The target is a DUF2383 domain-containing protein from Chitinophaga, with the sequence: MQQGKTAAVLEDLIKINNDRIEGYEKAMKQAEDEDLKMLFGRMLEESRQYTEELNRLPGSQSDDGEKDTTMAGKIYRTWMDVKVSFGGADRHSILASCEFGEDAAQKSYRQALEQDLPEDVRTVVARQQAALKASHDKIRHLRDIEAVNK

The starting binder is an antibody Fv, with the sequences: VH: EVQLVESGGGLVQPGGSLRLSCAASGFDFSSDWMNWVRQAPGKGLEWVGEILNKAGSYTTHYAESVKGRFTISRDDSKNSLYLQMNSLKTEDTAVYYCARVNLSLSPELFPVYPFDPWGQGTTVTVSS VL: DIVMTQTPLSLSVTPGQPASISCKSSQSLLGHFGKNFLNWVLQKPGQSPQRLIYEASKRSSGVPDRFSGSGSGTDFTLKISRVEAEDVGVYYCMQNRKNTTFGQGTKLEIK

Co-folded model of the target and the binder:
């Protein structure tokens, strides 16, 4: 894979992690529950650590030059669009928005791993994907519990 | 020794402003959530608000009675918590305490040590 | 807001005798991970508050074992098996499930 292709893939993963951070920041401001605020903080910090890891990888740094590339494919980002669609502050609505964003993050990591990445880059991205999958399943589970209790 | 010390209390007229500080020592201040609690003379404890840590993006929440008038902030480099009080009312007269919520992470559990310790308090008197 | 209701509001106890304080919440304090967000706080005369019990039944460090907490959901109890002179003060239950709210307080005095 050319270094430009790797940089574009990593930049897209950084963007999805930044969207995830913003989504959980909004979720925390709306949440009143102590345990959900703690969980959302863990999710947010997870993505902060991932952006730092991705920025340290070879070929990850993009100068102020061209960022548009077709090699990485289009990565859907749904956190902001979903937040605009939901007006509720109740527990189920907050978790549903978070789960929707978690689906987008899973899709972005899946698409990145379909690319021909250098082995050291692939190892980091695959580890992040696995951890994000566990986080996704936890949010989905909580949302489903709250749908019953709503 | 884990310690919280409030300061900045005093006498102020209604409509005035005052800034309280809470100095922390003996623990990792930057990892914990912090709270302000007040106690009017002869009354019980009333929560004022909270500020989360860096992982929580320093998110704040406020009791309805102070929302829009009070602002909580922190400076982790100085181990300090602040309460900016604007548009003060006589009903804001109280002893103001800061209190720590100690956090720890676990895969199955998230033990929380809320409100331990508390500071010694600082007195705010709002009167004409 | 979750309303916390304590009974009694005042207790007068002979040294060496037990004491019991009830706390009821307007909503369940049981969280998503099986923990009750109920705490007991003591304010001794002229002192700052100090936490005695967290998670309904766990004693803070340095709290004597004559203090015990129990209950789940909406009904909680603090018990002192043998009251001592140093136990004088005002006891508050405190929920931290949704923000934070306190009960009215129970003043404990020695007869």

The site is mostly helical. An acidic stretch from Glu32 to Asp35 runs out of a loop into a helix and faces mainly VL, with Arg91, Leu142 and Glu146 nearby. VH covers Lys37, Met38 and Arg42 and reaches across to Glu25 and Arg48.

Binder residues are marked VH or VL, unmarked residues belong to the target, and numbering is sequential along each chain. Each design is built on and compared with the template, the best design so far. All structures and effects on binding are computed predictions, not measurements.

## Design 1: VH 109 and VL 31

The edits are VH leucine 109 to arginine and VL glycine 31 to tyrosine. Predicted affinity for the target is much worse. In the template, VH Leu109 has no consistent partner and VL Gly31 only grazes Asp35. The edited binder cannot be placed reliably, so its contacts offer no explanation. A ring replacing glycine may crowd CDR-L1, but either edit could be responsible.

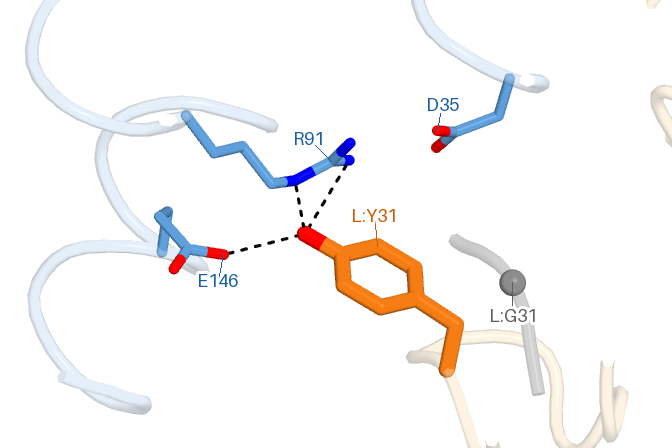
VL glycine 31 to tyrosine, with the old residue in gray, the new in orange and target Asp35, Arg91 and Glu146 in blue. Here and below, any dashes link polar atoms that lie close in one sampled model; the discussion ignores those that don't recur across predictions.

## Design 2: VH 33 and VL 97

After VH tryptophan 33 to threonine and VL arginine 97 to tyrosine, the binder shows a predicted loss in affinity relative to the template. VH Trp33 lies against Glu34, Lys37 and Met38, and VL Arg97 shares a main-chain hydrogen bond with Glu34. No dependable pose emerges for the new design. Threonine is probably too small to cover the same surface as an indole, although the VL edit may also contribute.

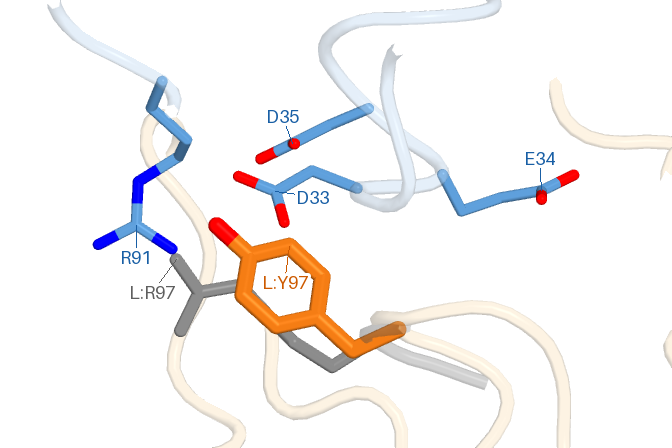
VL arginine 97 to tyrosine, with target Asp33, Glu34, Asp35 and Arg91.

## Design 3: VH 56 and VH 57

The binder bearing VH glycine 56 to aspartate and VH serine 57 to tyrosine is predicted to underperform the template by a wide margin. Originally, VH Gly56 brushes Met28, while VH Ser57 hydrogen-bonds to both Glu25 and Arg48. The new binding mode is uncertain, but two larger residues may fit poorly where CDR-H2 approaches the target.

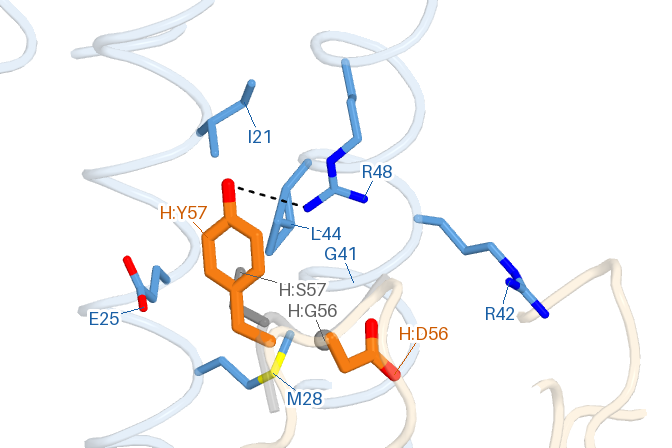
VH glycine 56 to aspartate and VH serine 57 to tyrosine, with target residues including Glu25, Met28 and Arg48.

## Design 4: VH 33 and VL 32

Once VH tryptophan 33 to glutamate and VL histidine 32 to glutamate are introduced, the modelled interaction is severely undermined. Both rings have several partners in the template, with VL His32 hydrogen-bonding to Asp35 and Glu146 and resting against Leu36, Arg91 and Leu142. The design has no reliable pose. Lost packing and repulsion from the acidic stretch are plausible causes.

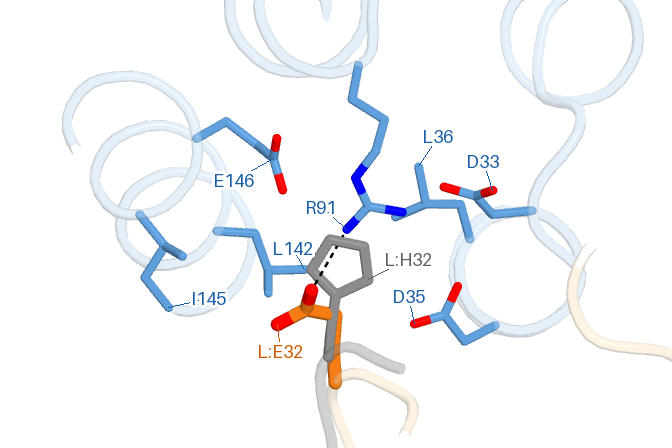
VL histidine 32 to glutamate, with target residues including Asp35, Leu36, Arg91, Leu142 and Glu146.

## Design 5: VH 112

As for VH valine 112 to leucine, the binder is expected to bind about as well as before. Valine contacts Met38, and the longer leucine keeps that contact while also reaching Glu34. Either aliphatic side chain appears adequate beside the methionine. The starting design remains the template.

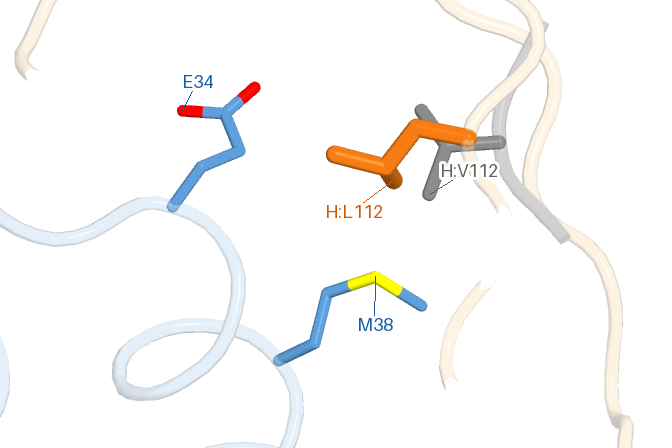
VH valine 112 to leucine, with target Glu34 and Met38.

## Design 6: VH 55 and VL 37

The edits are VH alanine 55 to glutamine and VL phenylalanine 37 to lysine. Predicted affinity improves. Where VH Ala55 only skims the target, VH Gln55 settles against Gly41 and Glu45 and makes a backbone hydrogen bond to Arg48. VL Phe37 offers a nonpolar ring to Glu34 and Asp35, whereas VL Lys37 forms salt bridges with both, a likely better chemical match. Their separate contributions are unknown, and both edits enter the template.

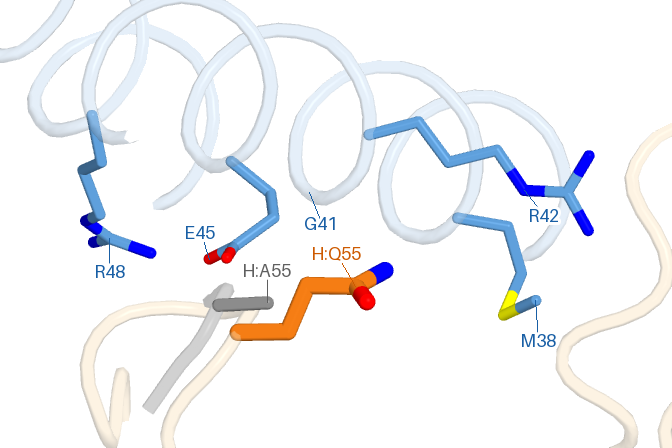
VH alanine 55 to glutamine, with target residues including Gly41, Glu45 and Arg48.

## Design 7: VH 50

After VH glutamate 50 to phenylalanine, the binder shows a loss in computed affinity. VH Glu50 forms a salt bridge with target Lys37, which the phenyl ring hardly reaches and cannot neutralize. Losing that pair probably matters, and a hydrogen bond from VH His61 to the Ala31 backbone also disappears. The template keeps glutamate.

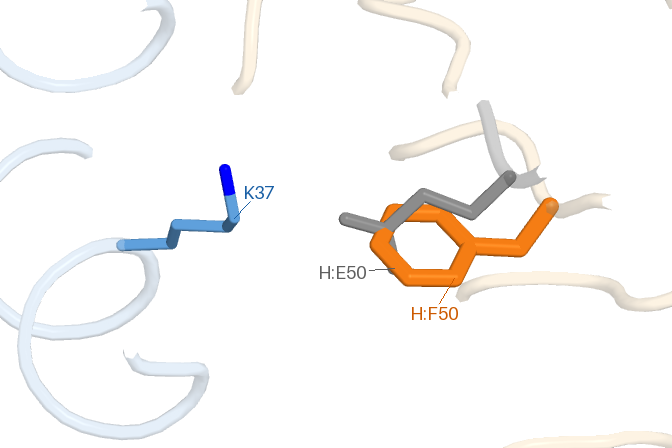
VH glutamate 50 to phenylalanine, with target Lys37.

## Design 8: VH 111

The binder bearing VH proline 111 to serine outperforms the template in predicted binding. Proline has no persistent target contact and serine only grazes Met38, so direct contacts do not explain the gain. Nearby, VH Leu109 acquires a backbone hydrogen bond to Arg42, suggesting that CDR-H3 settles differently without the rigid proline. The edit is carried forward.

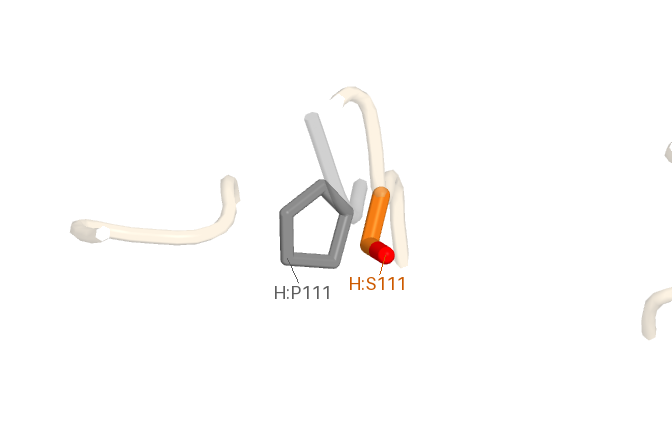
VH proline 111 to serine, with no target residue near enough to be drawn.

## Design 9: VH 57 and VL 96

Once VH serine 57 to threonine and VL asparagine 96 to phenylalanine are made, the predicted interaction is greatly weakened. VH Thr57 still touches Glu25 but lacks the serine's hydrogen bonds to Glu25 and Arg48, perhaps because its extra methyl group misorients the hydroxyl. VL Phe96 likewise replaces a hydrogen bond to Glu34 with simple packing, and VH Gln55 loses its bond to Arg48. Packing seems a poor substitute for these polar contacts, though neither edit is tested alone.

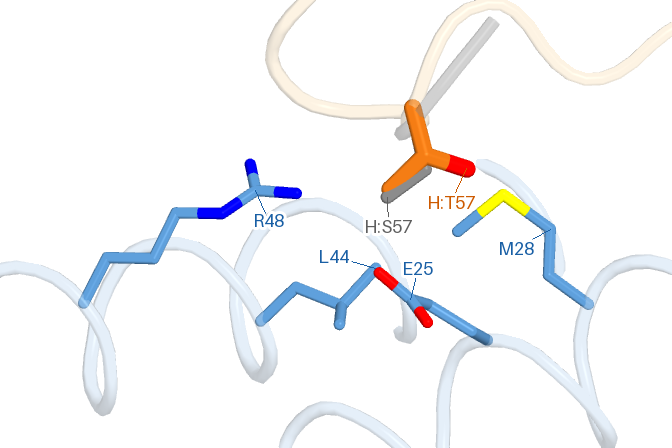
VH serine 57 to threonine, with target Glu25, Met28, Leu44 and Arg48.

## Design 10: VL 33

As for VL phenylalanine 33 to asparagine, the binder is expected to bind far worse. The template's ring lies against Asp35, and without it the binder has no well-defined placement. Although its partner is charged, the ring may provide a broad surface, or support for CDR-L1, that a small amide cannot.

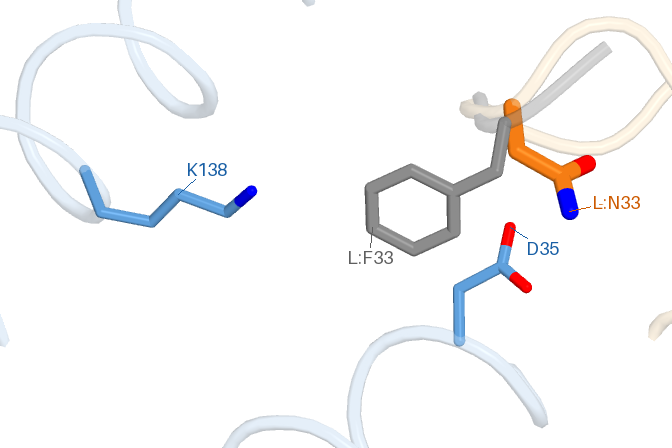
VL phenylalanine 33 to asparagine, superposed on the template's pose, with target Asp35 and Lys138.

## Design 11: VL 32 and VL 99

The edits are VL histidine 32 to glutamine and VL asparagine 99 to tyrosine. Computed affinity falls sharply. In the template, VL His32 hydrogen-bonds to Asp35 and Glu146, and VL Asn99 contacts Glu32. The pose now shifts, leaving VL Gln32 bonded to Thr51 and VL Tyr99 just reaching Arg56. These new contacts probably reflect lost anchoring at the acidic stretch.

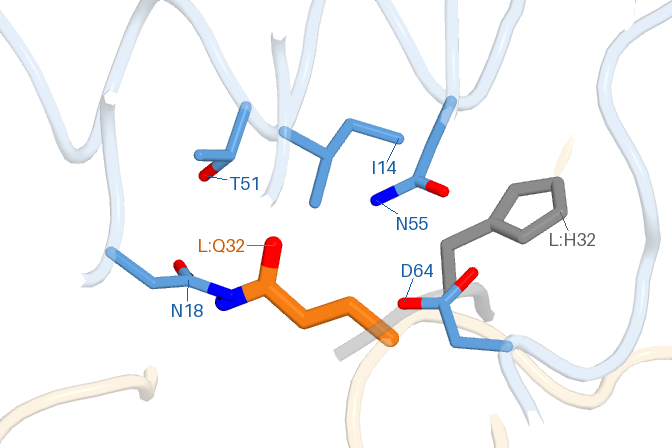
VL histidine 32 to glutamine, with the template superposed on the new pose and target residues including Asn18, Thr51 and Asn55.

## Design 12: VH 52 and VL 98

After VH leucine 52 to valine and VL lysine 98 to asparagine, the binder shows a predicted gain in affinity over the template. VH Val52 gives up the leucine's contacts with Met28 and Lys37, and VL Asn98 keeps Glu32 but loses Asp33. Elsewhere, VH Gln55, VH His61 and VL His32 gain packing against Glu45, Lys37 and Leu142, respectively, while some backbone bonds to Arg42 vanish. Shorter side chains may let neighbors seat better, but the contacts give no clear explanation. Both edits join the template.

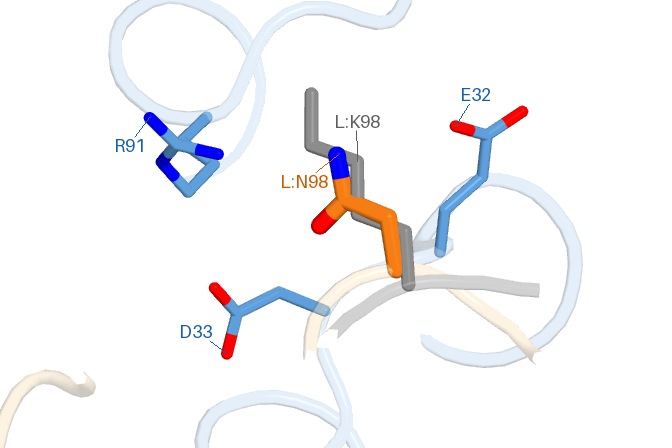
VL lysine 98 to asparagine, with target Glu32, Asp33 and Arg91.

## Design 13: VH 109 and VH 110

The binder bearing VH leucine 109 to isoleucine and VH phenylalanine 110 to arginine is predicted to fall far short of the template. Beforehand, VH Leu109 rests on Arg42, and VH Phe110 covers Met38, Leu39 and Arg42. The design adopts a different pose, with VH Arg110 salt-bridged to Glu22 and Glu25, and VH Ile109 against Glu25 and Leu44. A cation plausibly suits the original patch beside Arg42 poorly, although its effect is not isolated.

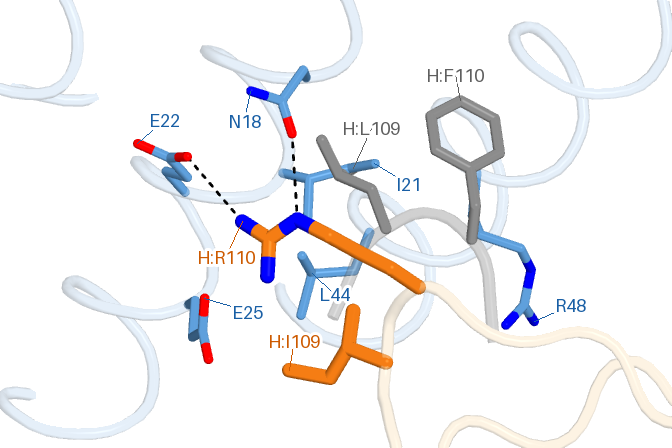
VH leucine 109 to isoleucine and VH phenylalanine 110 to arginine, with the template superposed on the new pose and target residues including Glu22, Glu25 and Leu44.

## Design 14: VH 109 and VL 97

Once VH leucine 109 to aspartate and VL arginine 97 to lysine are made, the modelled interaction stays about as strong as the template's. VH Asp109 trades packing against Arg42 for a backbone hydrogen bond, and nearby CDR-H3 residues add others. VL Lys97 reproduces the arginine's salt bridge with Asp33 and main-chain bond with Glu34, and remains near the like-charged Arg91. The exchanges appear to balance, and neither edit is retained.

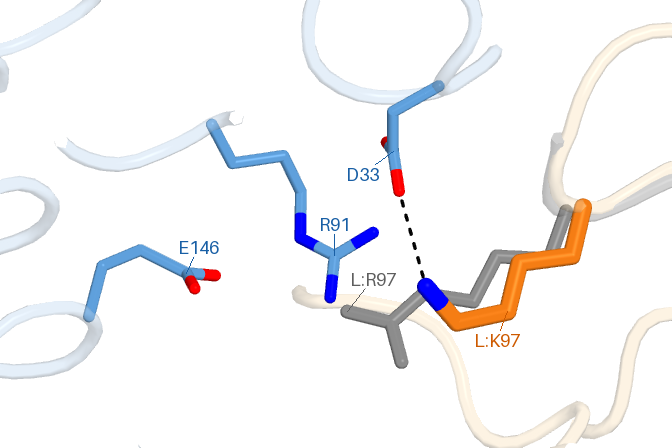
VL arginine 97 to lysine, with target Asp33, Arg91 and Glu146.

## Final design and site preferences

Design 12 ranks highest, with predicted binding far better than that of the starting design. It carries VH Val52, VH Gln55, VH Ser111, VL Lys37 and VL Asn98.

Its sequences are: VH: EVQLVESGGGLVQPGGSLRLSCAASGFDFSSDWMNWVRQAPGKGLEWVGEIVNKQGSYTTHYAESVKGRFTISRDDSKNSLYLQMNSLKTEDTAVYYCARVNLSLSPELFSVYPFDPWGQGTTVTVSS VL: DIVMTQTPLSLSVTPGQPASISCKSSQSLLGHFGKNKLNWVLQKPGQSPQRLIYEASKRSSGVPDRFSGSGSGTDFTLKISRVEAEDVGVYYCMQNRNNTTFGQGTKLEIK

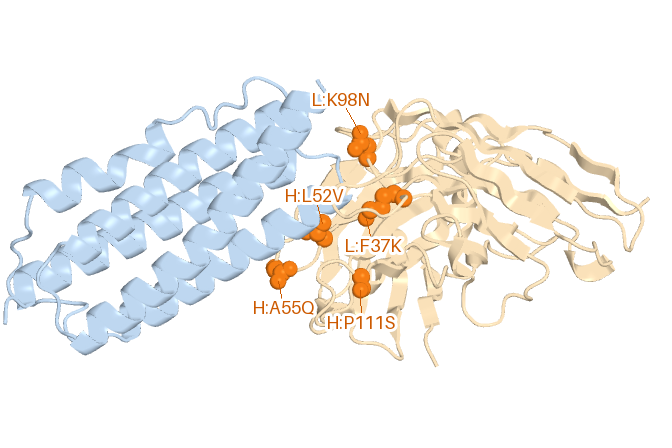
The final complex, with the target in pale blue, the binder in pale orange and side chains that differ from the start as orange spheres.

Along the acidic stretch, the predictions favor cations and hydrogen-bond donors: VL Lys37 for Glu34 and Asp35, arginine or lysine at VL 97 for Asp33, VL Asn96 for Glu34, and VL His32 for Asp35 and Glu146. They also favor an aromatic ring at VL 33. Around Met38, they favor nonpolar cover from VH Trp33, VH Phe110 and valine or leucine at VH 112, with VH Glu50 pairing with target Lys37. Toward Glu25 and Arg48, the preferred combination is VH Gln55, VH Gly56 and VH Ser57. Serine is preferred to proline at VH 111, and the shorter VH Val52 and VL Asn98 are favored together.

The predictions disfavor replacing the rings at VH 33, VH 110, VL 32 or VL 33 with polar or charged side chains, adding bulk at VH 56 and VH 57, and trading salt bridges or hydrogen bonds for phenyl rings. Many of these preferences rest on paired edits, and the most direct evidence is at VH 50, VH 111, VH 112 and VL 33.